Researcher: An arginine, the middle one of three along a helix, marks this site on the target, a bacterial RidA family protein. The binder is a 75-residue minibinder.

Target sequence: MKLEKDTRLFGVPWEDYPYVQASRVGETLYLSGQIAHDESGEIVGIGDMAAQMRQAYRNIGRLLAEYGASFDQIVDEMTFVTDMEAALACATEVRRDAYGGDPVVTSTLLQVAGLAFPDLLVEIRCTARLA

Starting binder: GGKKLKAIFKAMKKLFPDYNITLVPFRENGKPVVRLSFWDANDTGDNDKFLFAIDLPKSEFTKENAVKATLEALQ

Computed backbone of the complex, before any changes:
């Protein structure tokens, strides 16, 4: 049977790419993996893992806010990086800044051979529960 | 397409520099809608404060209409 989905955030800002940025099913919100695009669609923080993680989290926060939610609603995150040593050097500080304290979320951190676009160092996938 | 939206978006950022602005494409009842969401420009990058948004059908998304809708929202 067909699952009911709230997929109002369809596409990406500057390209006609046919996928959703977020999908709400009941009270669960699934966010597509976020990368270091800024609001103009440019990749920022080239060569800088911390800057890219911060931008990815900022993009996550903006998607959450479109649903009236905040980082308190995130229950699980997966982080995909191309350089584990660089990620481990900054992740604690960046994540504390994003969550406003120690994150209370399940977390997986993986090194991958590459991401969808050149110059990407990190992608963060989150699932949230809405009130 | 996307080049027209980006040109309008850049014009809006120039006209309303006190805000951070995001363009959010979405669908309402299967029809394409463009939202411009306005955030406090003084955010630290960790906590964006949402202020307001304007929604326009994609077919009506022009610089003139976006400016008009934004000024009405600011009243």
């Amino acid at each position: 049977m067909k699952l009911e989905k709230d997929t109002r955030l369809f596409g990406v800002p500057w390209e006609d790419y046919p996928y959703v940025q977020a999908s709400r099913v009941g009270e669960t919100l699934y966010l597509s993996g976020q990368i270091a695009h800024d609001e103009s669609g440019e990749i920022v923080g080239i060569g800088d893992m911390a800057a890219q993680m911060r931008q990815a989290y900022r993009n996550i926060g903006r998607l959450l806010a479109e649903y009236g939610a905040s980082f308190d609603q995130i229950v699980d995150e997966m982080t995909f990086v191309t350089d584990m040593e660089a990620a481990l050097a900054c992740a604690t500080e960046v994540r504390r800044d994003a969550y406003g304290g120690d994150p209370v979320v399940t977390s997986t951190l993986l090194q991958v051979a590459g991401l969808a676009f050149p110059d990407l160092l990190v992608e963060i996938r989150c699932t949230a529960r809405l009130a | 397409g996307g080049k027209k939206l980006k040109a309008i978006f850049k014009a809006m950022k120039k006209l309303f520099p006190d805000y951070n602005i995001t363009l959010v494409p979405f669908r309402e009842n299967g029809k394409p809608v463009v939202r411009l969401s306005f955030w406090d420009a003084n955010d630290t990058g960790d906590n964006d404060k949402f202020l307001f948004a304007i929604d326009l059908p994609k077919s009506e998304f022009t610089k003139e209409n976006a400016v008009k809708a934004t000024l009405e929202a600011l009243q």

Modeller: All the structures and shifts in binding here are predictions, not measurements. Each variant is compared with the parent sequence, meaning the best design so far.

Researcher: How do L5→V in the binder's first helix and T22→N in its first strand affect the bound state?

Modeller: It is predicted to be destabilised, so both changes are dropped. Neither this variant nor the start can be placed reliably on the target, so contacts offer no explanation.

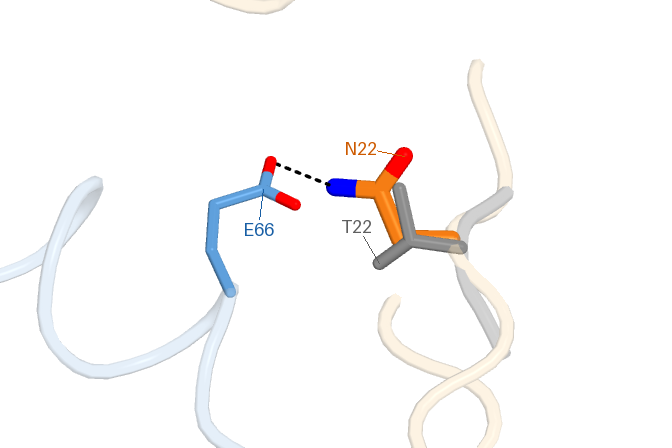
T22→N near target E66, with the old binder laid onto the new pose; in the close-ups, old side chains are gray, new ones orange and target residues blue. The close-ups each come from a single predicted structure, whose polar contacts are dashed; the text goes by what most predictions agree on, which may be fewer bonds.

Researcher: Imagine a variant differing only by K6→W, in the first helix. How does its affinity compare?

Modeller: Predicted affinity is lower, and K6 stays. A bulky aromatic replaces a flexible positive side chain, but the binder's placement remains uncertain, as does the cause.

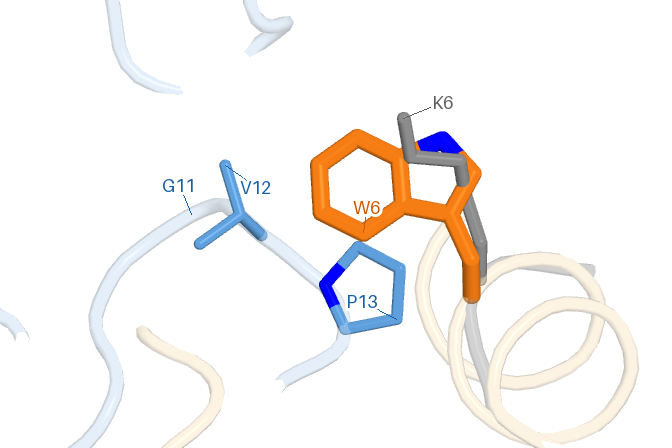
K6→W near target G11, V12 and P13, with the old binder laid onto the new pose.

Researcher: What do P25→Q in the first strand and D46→F in a loop do to binding?

Modeller: They greatly strengthen predicted binding, and both enter the parent sequence. The binder now has a defined position. Its Q25 rests against target L9, pairs backbones with it and hydrogen-bonds to target E15. Its F46 nestles among target R54, Y57, R58, D97 and A98. Proline lacks the backbone NH used in strand pairing, and phenylalanine is easier to bury than aspartate, so either change could help; their shares cannot be separated.

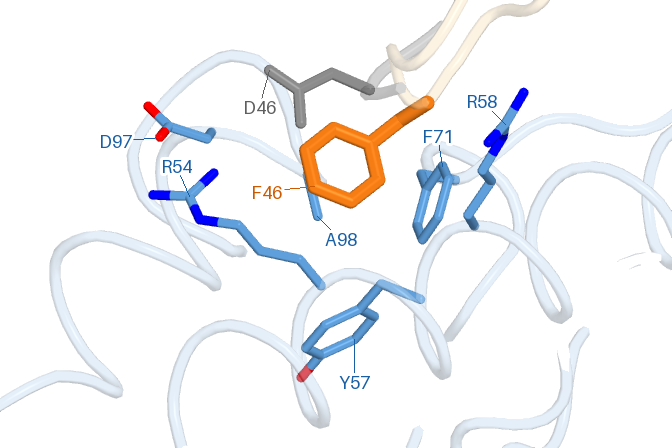
D46→F among target R54, Y57, R58, F71, D97 and A98.

Researcher: Is binding lower or higher after T22→S, in the first strand?

Modeller: Neither; it is predicted to be essentially the same, and T22 stays. Threonine touches target F10 and R62, while serine, a methyl group smaller, touches only F10. The R62 contact seems dispensable here.

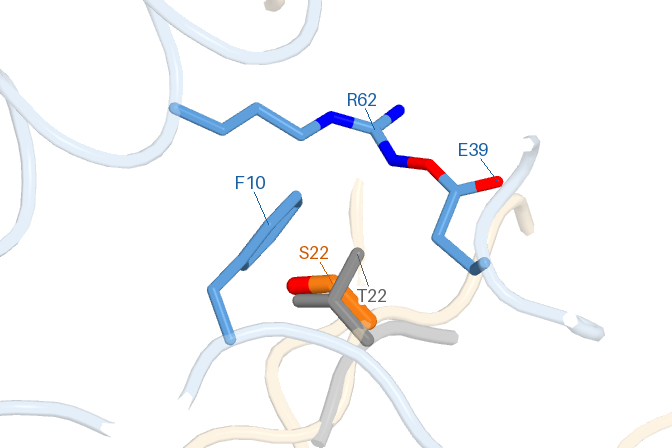
T22→S beside target F10, E39 and R62.

Researcher: How would you characterise the impact of V24→E, on the same strand?

Modeller: The modelled bound state is strongly destabilised, so V24 stays. Valine lies against target R8, F10 and E66, whereas glutamate keeps only R8. Binder K6, F9 and L23 also lose target V12, and new contacts elsewhere do not compensate. A negative charge near target E66 may be unsettling the whole interface.

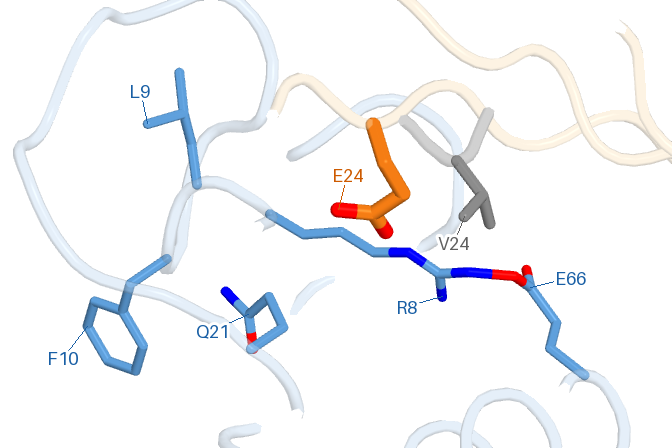
V24→E with target R8, L9, F10, Q21 and E66.

Researcher: Suppose a variant carries N20→S in the first strand and F50→I in a loop. How does its affinity compare?

Modeller: Predicted affinity is much higher, and both are carried forward. Binder N20 merely rests against target E39, while serine hydrogen-bonds to both E39 and R62. Binder F50 has no consistent partner, but isoleucine fits against target A65 and E66. Binder K13 also gains a salt bridge to target E39, although binder T22 loses its contacts. Both new side chains plausibly contribute, but neither can take the credit alone.

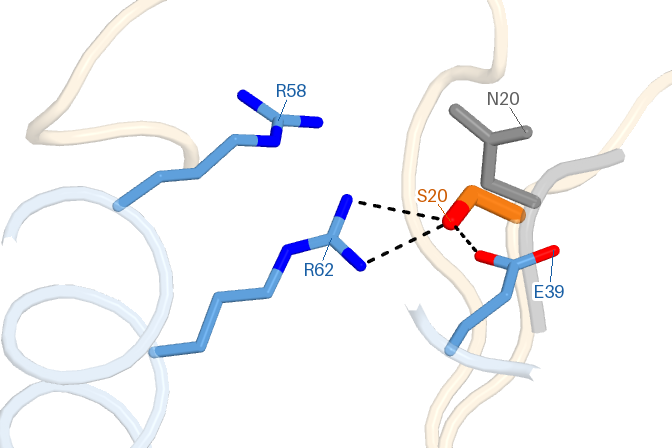
N20→S beside target E39, R58 and R62.

Researcher: What does G2→Y in the first helix, together with S20→E, do to binding?

Modeller: The pair weakens predicted binding and is dropped. Tyrosine keeps the backbone hydrogen bond to target E15 and adds packing against V12, P13 and E15. Glutamate forms salt bridges with target R58 and R62 but crowds the negative E39. That repulsion may outweigh the gains, though the tyrosine could also be responsible.

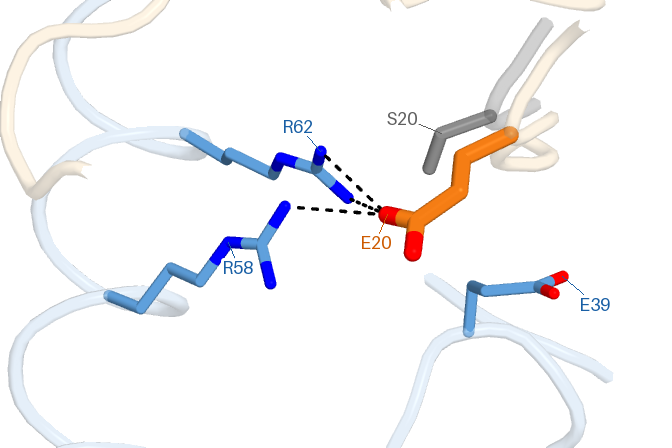
S20→E beside target E39, R58 and R62.

Researcher: Is binding lower or higher after the loop change D48→E?

Modeller: Higher, by prediction, and E48 joins the parent sequence. Both acids form salt bridges with target R58 and R62, but glutamate also lies against R58. Its extra methylene probably gives a more comfortable reach, even though binder T44 and G45 lose backbone hydrogen bonds to that arginine and binder N47 leaves target F71.

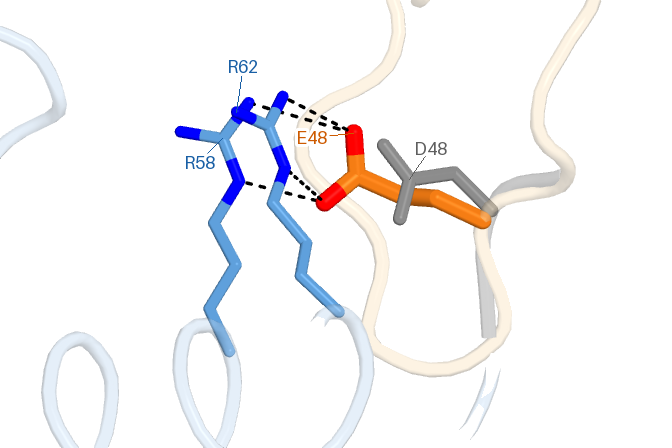
D48→E with target R58 and R62.

Researcher: What is the impact of G2→R and L5→S, both in the first helix, on the bound state?

Modeller: It is essentially unaltered in the prediction, so neither is kept. Where glycine only grazes target E15, arginine leans on it and forms a salt bridge with target D16. Serine gives up most of leucine's contact with E15. The effects may cancel, or both may be small.

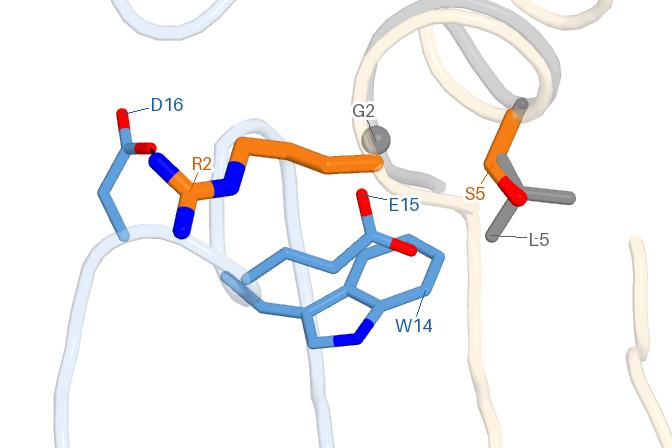
G2→R and L5→S near target W14, E15 and D16.

Researcher: Picture the parent sequence with V24→T and Q25→M in the first strand. How does affinity compare?

Modeller: Predicted affinity is comparable, and the parent sequence stands. Methionine preserves glutamine's backbone pairing and packing with target L9. Threonine keeps target R8 but loses F10 and E66, just as glutamate does. That suggests glutamate's penalty comes from its charge or length more than from those lost contacts.

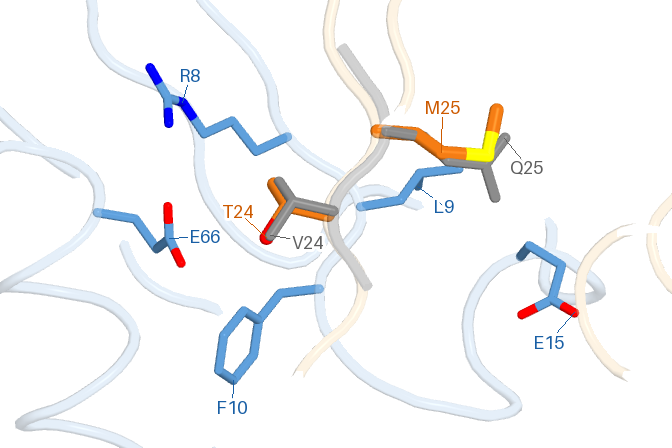
V24→T and Q25→M with target R8, L9, F10, E15 and E66.

Researcher: What do L5→N in the first helix and S20→K in the first strand do to binding?

Modeller: They are predicted to weaken it, and neither is kept. Asparagine trades leucine's packing against target E15 for a hydrogen bond. Lysine replaces serine's hydrogen bonds with a salt bridge to target E39, but sits near the positive target R62, while binder K13 loses its own bridge to E39. Either charge at binder position 20 thus meets a like charge, a plausible cost, although neither is tested alone.

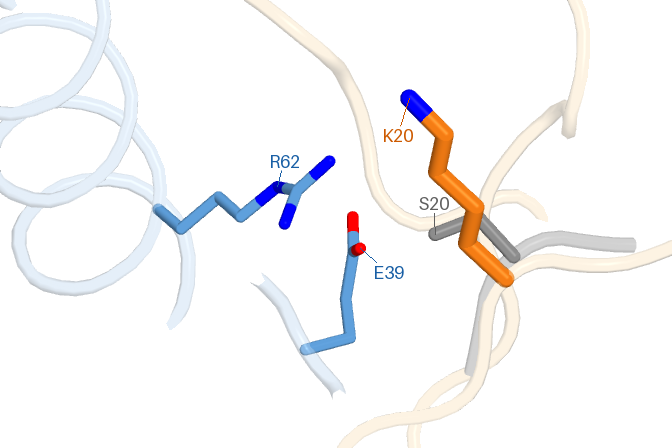
S20→K with target E39 and R62.

Researcher: Is binding lower or higher with G2→K in the first helix and Q25→V in the first strand?

Modeller: Much the same in the prediction, so the parent sequence stays. Lysine adds a salt bridge to target D16, which glycine cannot make, without evident benefit. Valine maintains the backbone bond and packing with target L9, though binder V24 loses target F10.

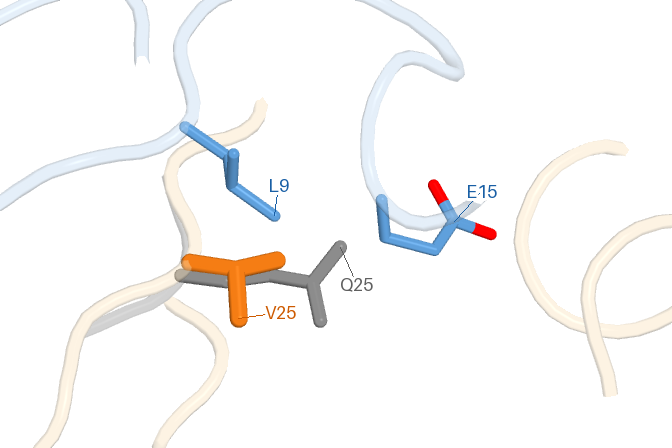
Q25→V beside target L9 and E15.

Researcher: How does the loop change I50→N affect the bound state?

Modeller: The computed bound state is destabilised, and I50 stays. Asparagine finds no lasting contact where isoleucine covers target A65 and E66. As the only change, it suggests that this patch rewards a nonpolar side chain, and one of suitable shape, since phenylalanine does not settle there either.

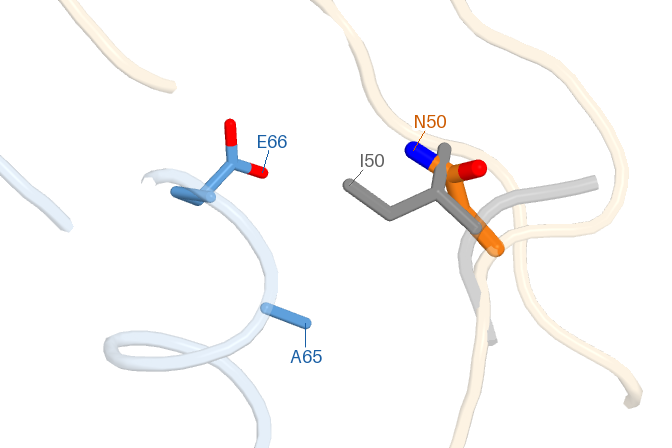
I50→N near target A65 and E66.

Researcher: Imagine G2→I in the first helix combined with E48→I in the loop. How does affinity compare?

Modeller: It is expected to be lower, so both are dropped. Binder I2 makes fuller contact with target E15, but I48 only brushes target G61, R62 and A65. Losing the salt bridges to target R58 and R62 is the likely cost, despite new contacts between binder N47 and target F71, though the changes are not separated.

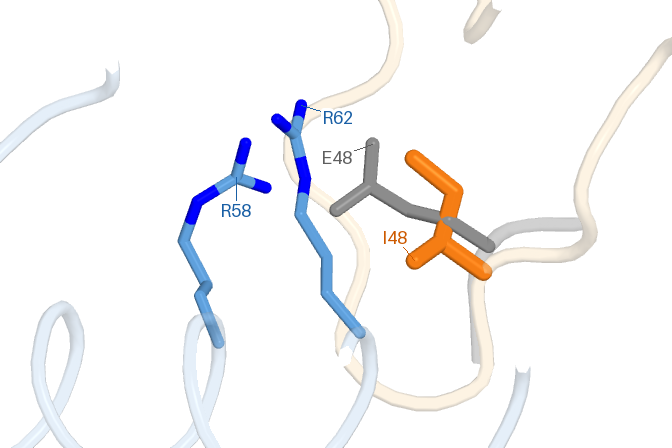
E48→I near target R58 and R62.

Researcher: What does K13→M, in the first helix, do to binding?

Modeller: Nothing notable; predicted binding holds steady, and K13 stays. Lysine has a salt bridge to target E39 and a hydrogen bond to target S40, whereas methionine scarcely reaches S40. Binder G2 gains a backbone hydrogen bond to target E15. That may compensate, or lysine's bonds may be worth little in competition with water.

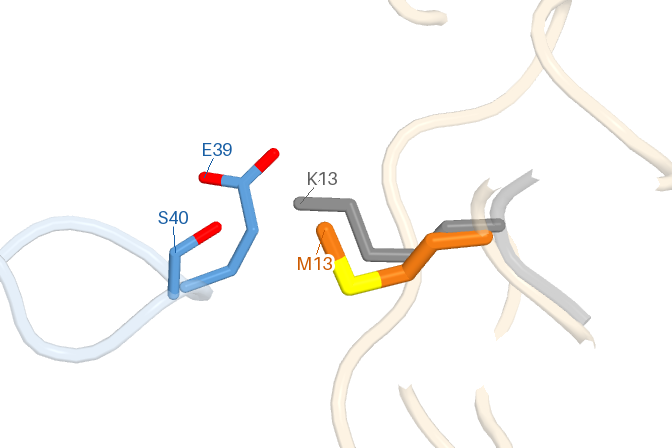
K13→M near target E39 and S40.

Researcher: Is binding lower or higher after R35→P in the second strand and E48→F in the loop?

Modeller: Far lower, by prediction, and neither is kept. Proline removes a salt bridge to target E66, along with an unfavourable approach to target R8, and may distort the strand. Phenylalanine lies against target R58, G61 and R62 but cannot replace glutamate's salt bridges. Either change could account for much of the loss.

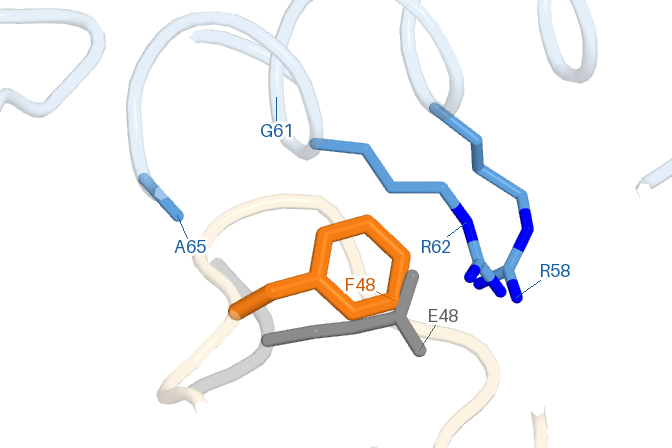
E48→F with target R58, G61, R62 and A65.

Researcher: How would you characterise the impact of Q25→I, in the first strand?

Modeller: The modelled bound state is about as stable, so Q25 stays. Isoleucine retains the pairing and packing with target L9 and also touches target W14, while binder L23 shifts its backbone hydrogen bond from target G11 to W14. Position 25 appears to work mainly through its backbone.

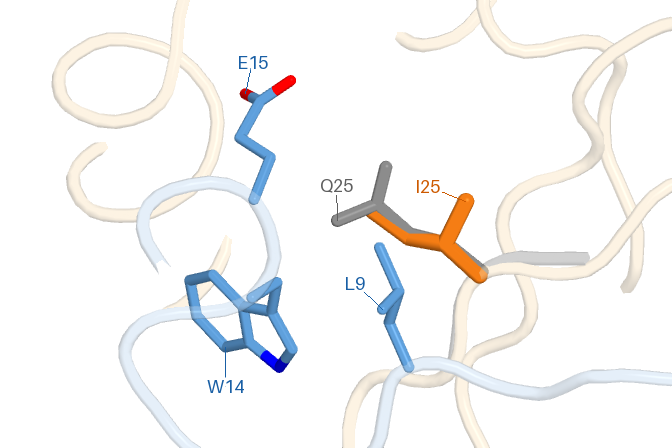
Q25→I with target L9, W14 and E15.

Researcher: Take a variant with L5→F in the first helix and D43→N in a loop. How does its affinity compare?

Modeller: Predicted affinity is roughly unchanged, and the parent sequence stands. Phenylalanine keeps leucine's contact with target E15 and adds W14, to no clear advantage. Binder position 43 hydrogen-bonds to target R58 through its backbone either way, which may be why its charge seems unimportant.

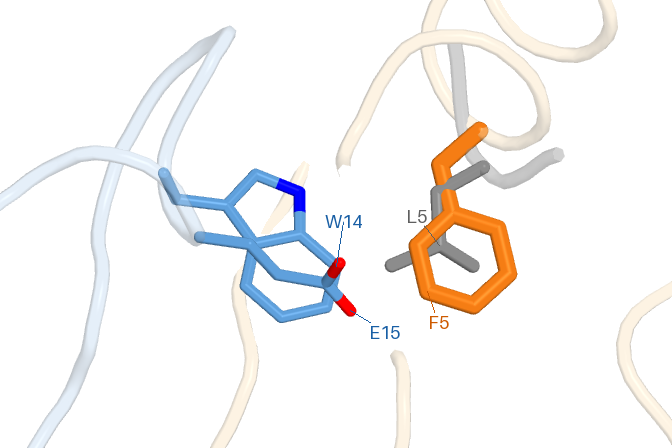
L5→F beside target W14 and E15.

Researcher: Which design is best overall?

Modeller: The one carrying N20→S, P25→Q, D46→F, D48→E and F50→I. It is predicted to bind far better than the start, with a confidently modelled interface.

Its sequence: GGKKLKAIFKAMKKLFPDYSITLVQFRENGKPVVRLSFWDANDTGFNEKILFAIDLPKSEFTKENAVKATLEALQ

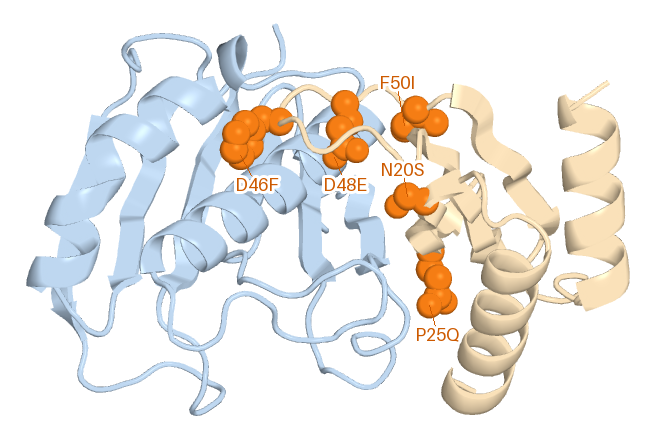
The whole final complex, with the target pale blue, the binder pale orange and side chains that differ from the start as orange spheres.

Researcher: What does this target want from a binder?

Modeller: The predictions favour a binder strand that pairs backbones with target L9 and G11 through positions 25 and 23. Glutamine, methionine, valine and isoleucine all serve at 25, while 24 suits a compact, uncharged residue. At binder position 20, they favour a small, neutral hydrogen-bonding side chain between target E39 and R62.

In the binder's loop, they favour an aromatic at 46 among target R54, Y57, R58, F71, D97 and A98, glutamate at 48 for target R58 and R62, and a branched nonpolar residue at 50 against target A65 and E66. Extra contacts from binder positions 2 and 5 bring no evident gain.

They disfavour glutamate at binder position 24 and asparagine at 50. With less certainty, because those changes come in pairs, they also argue against a charge at 20, a nonpolar residue at 48, and proline at strand positions 25 and 35.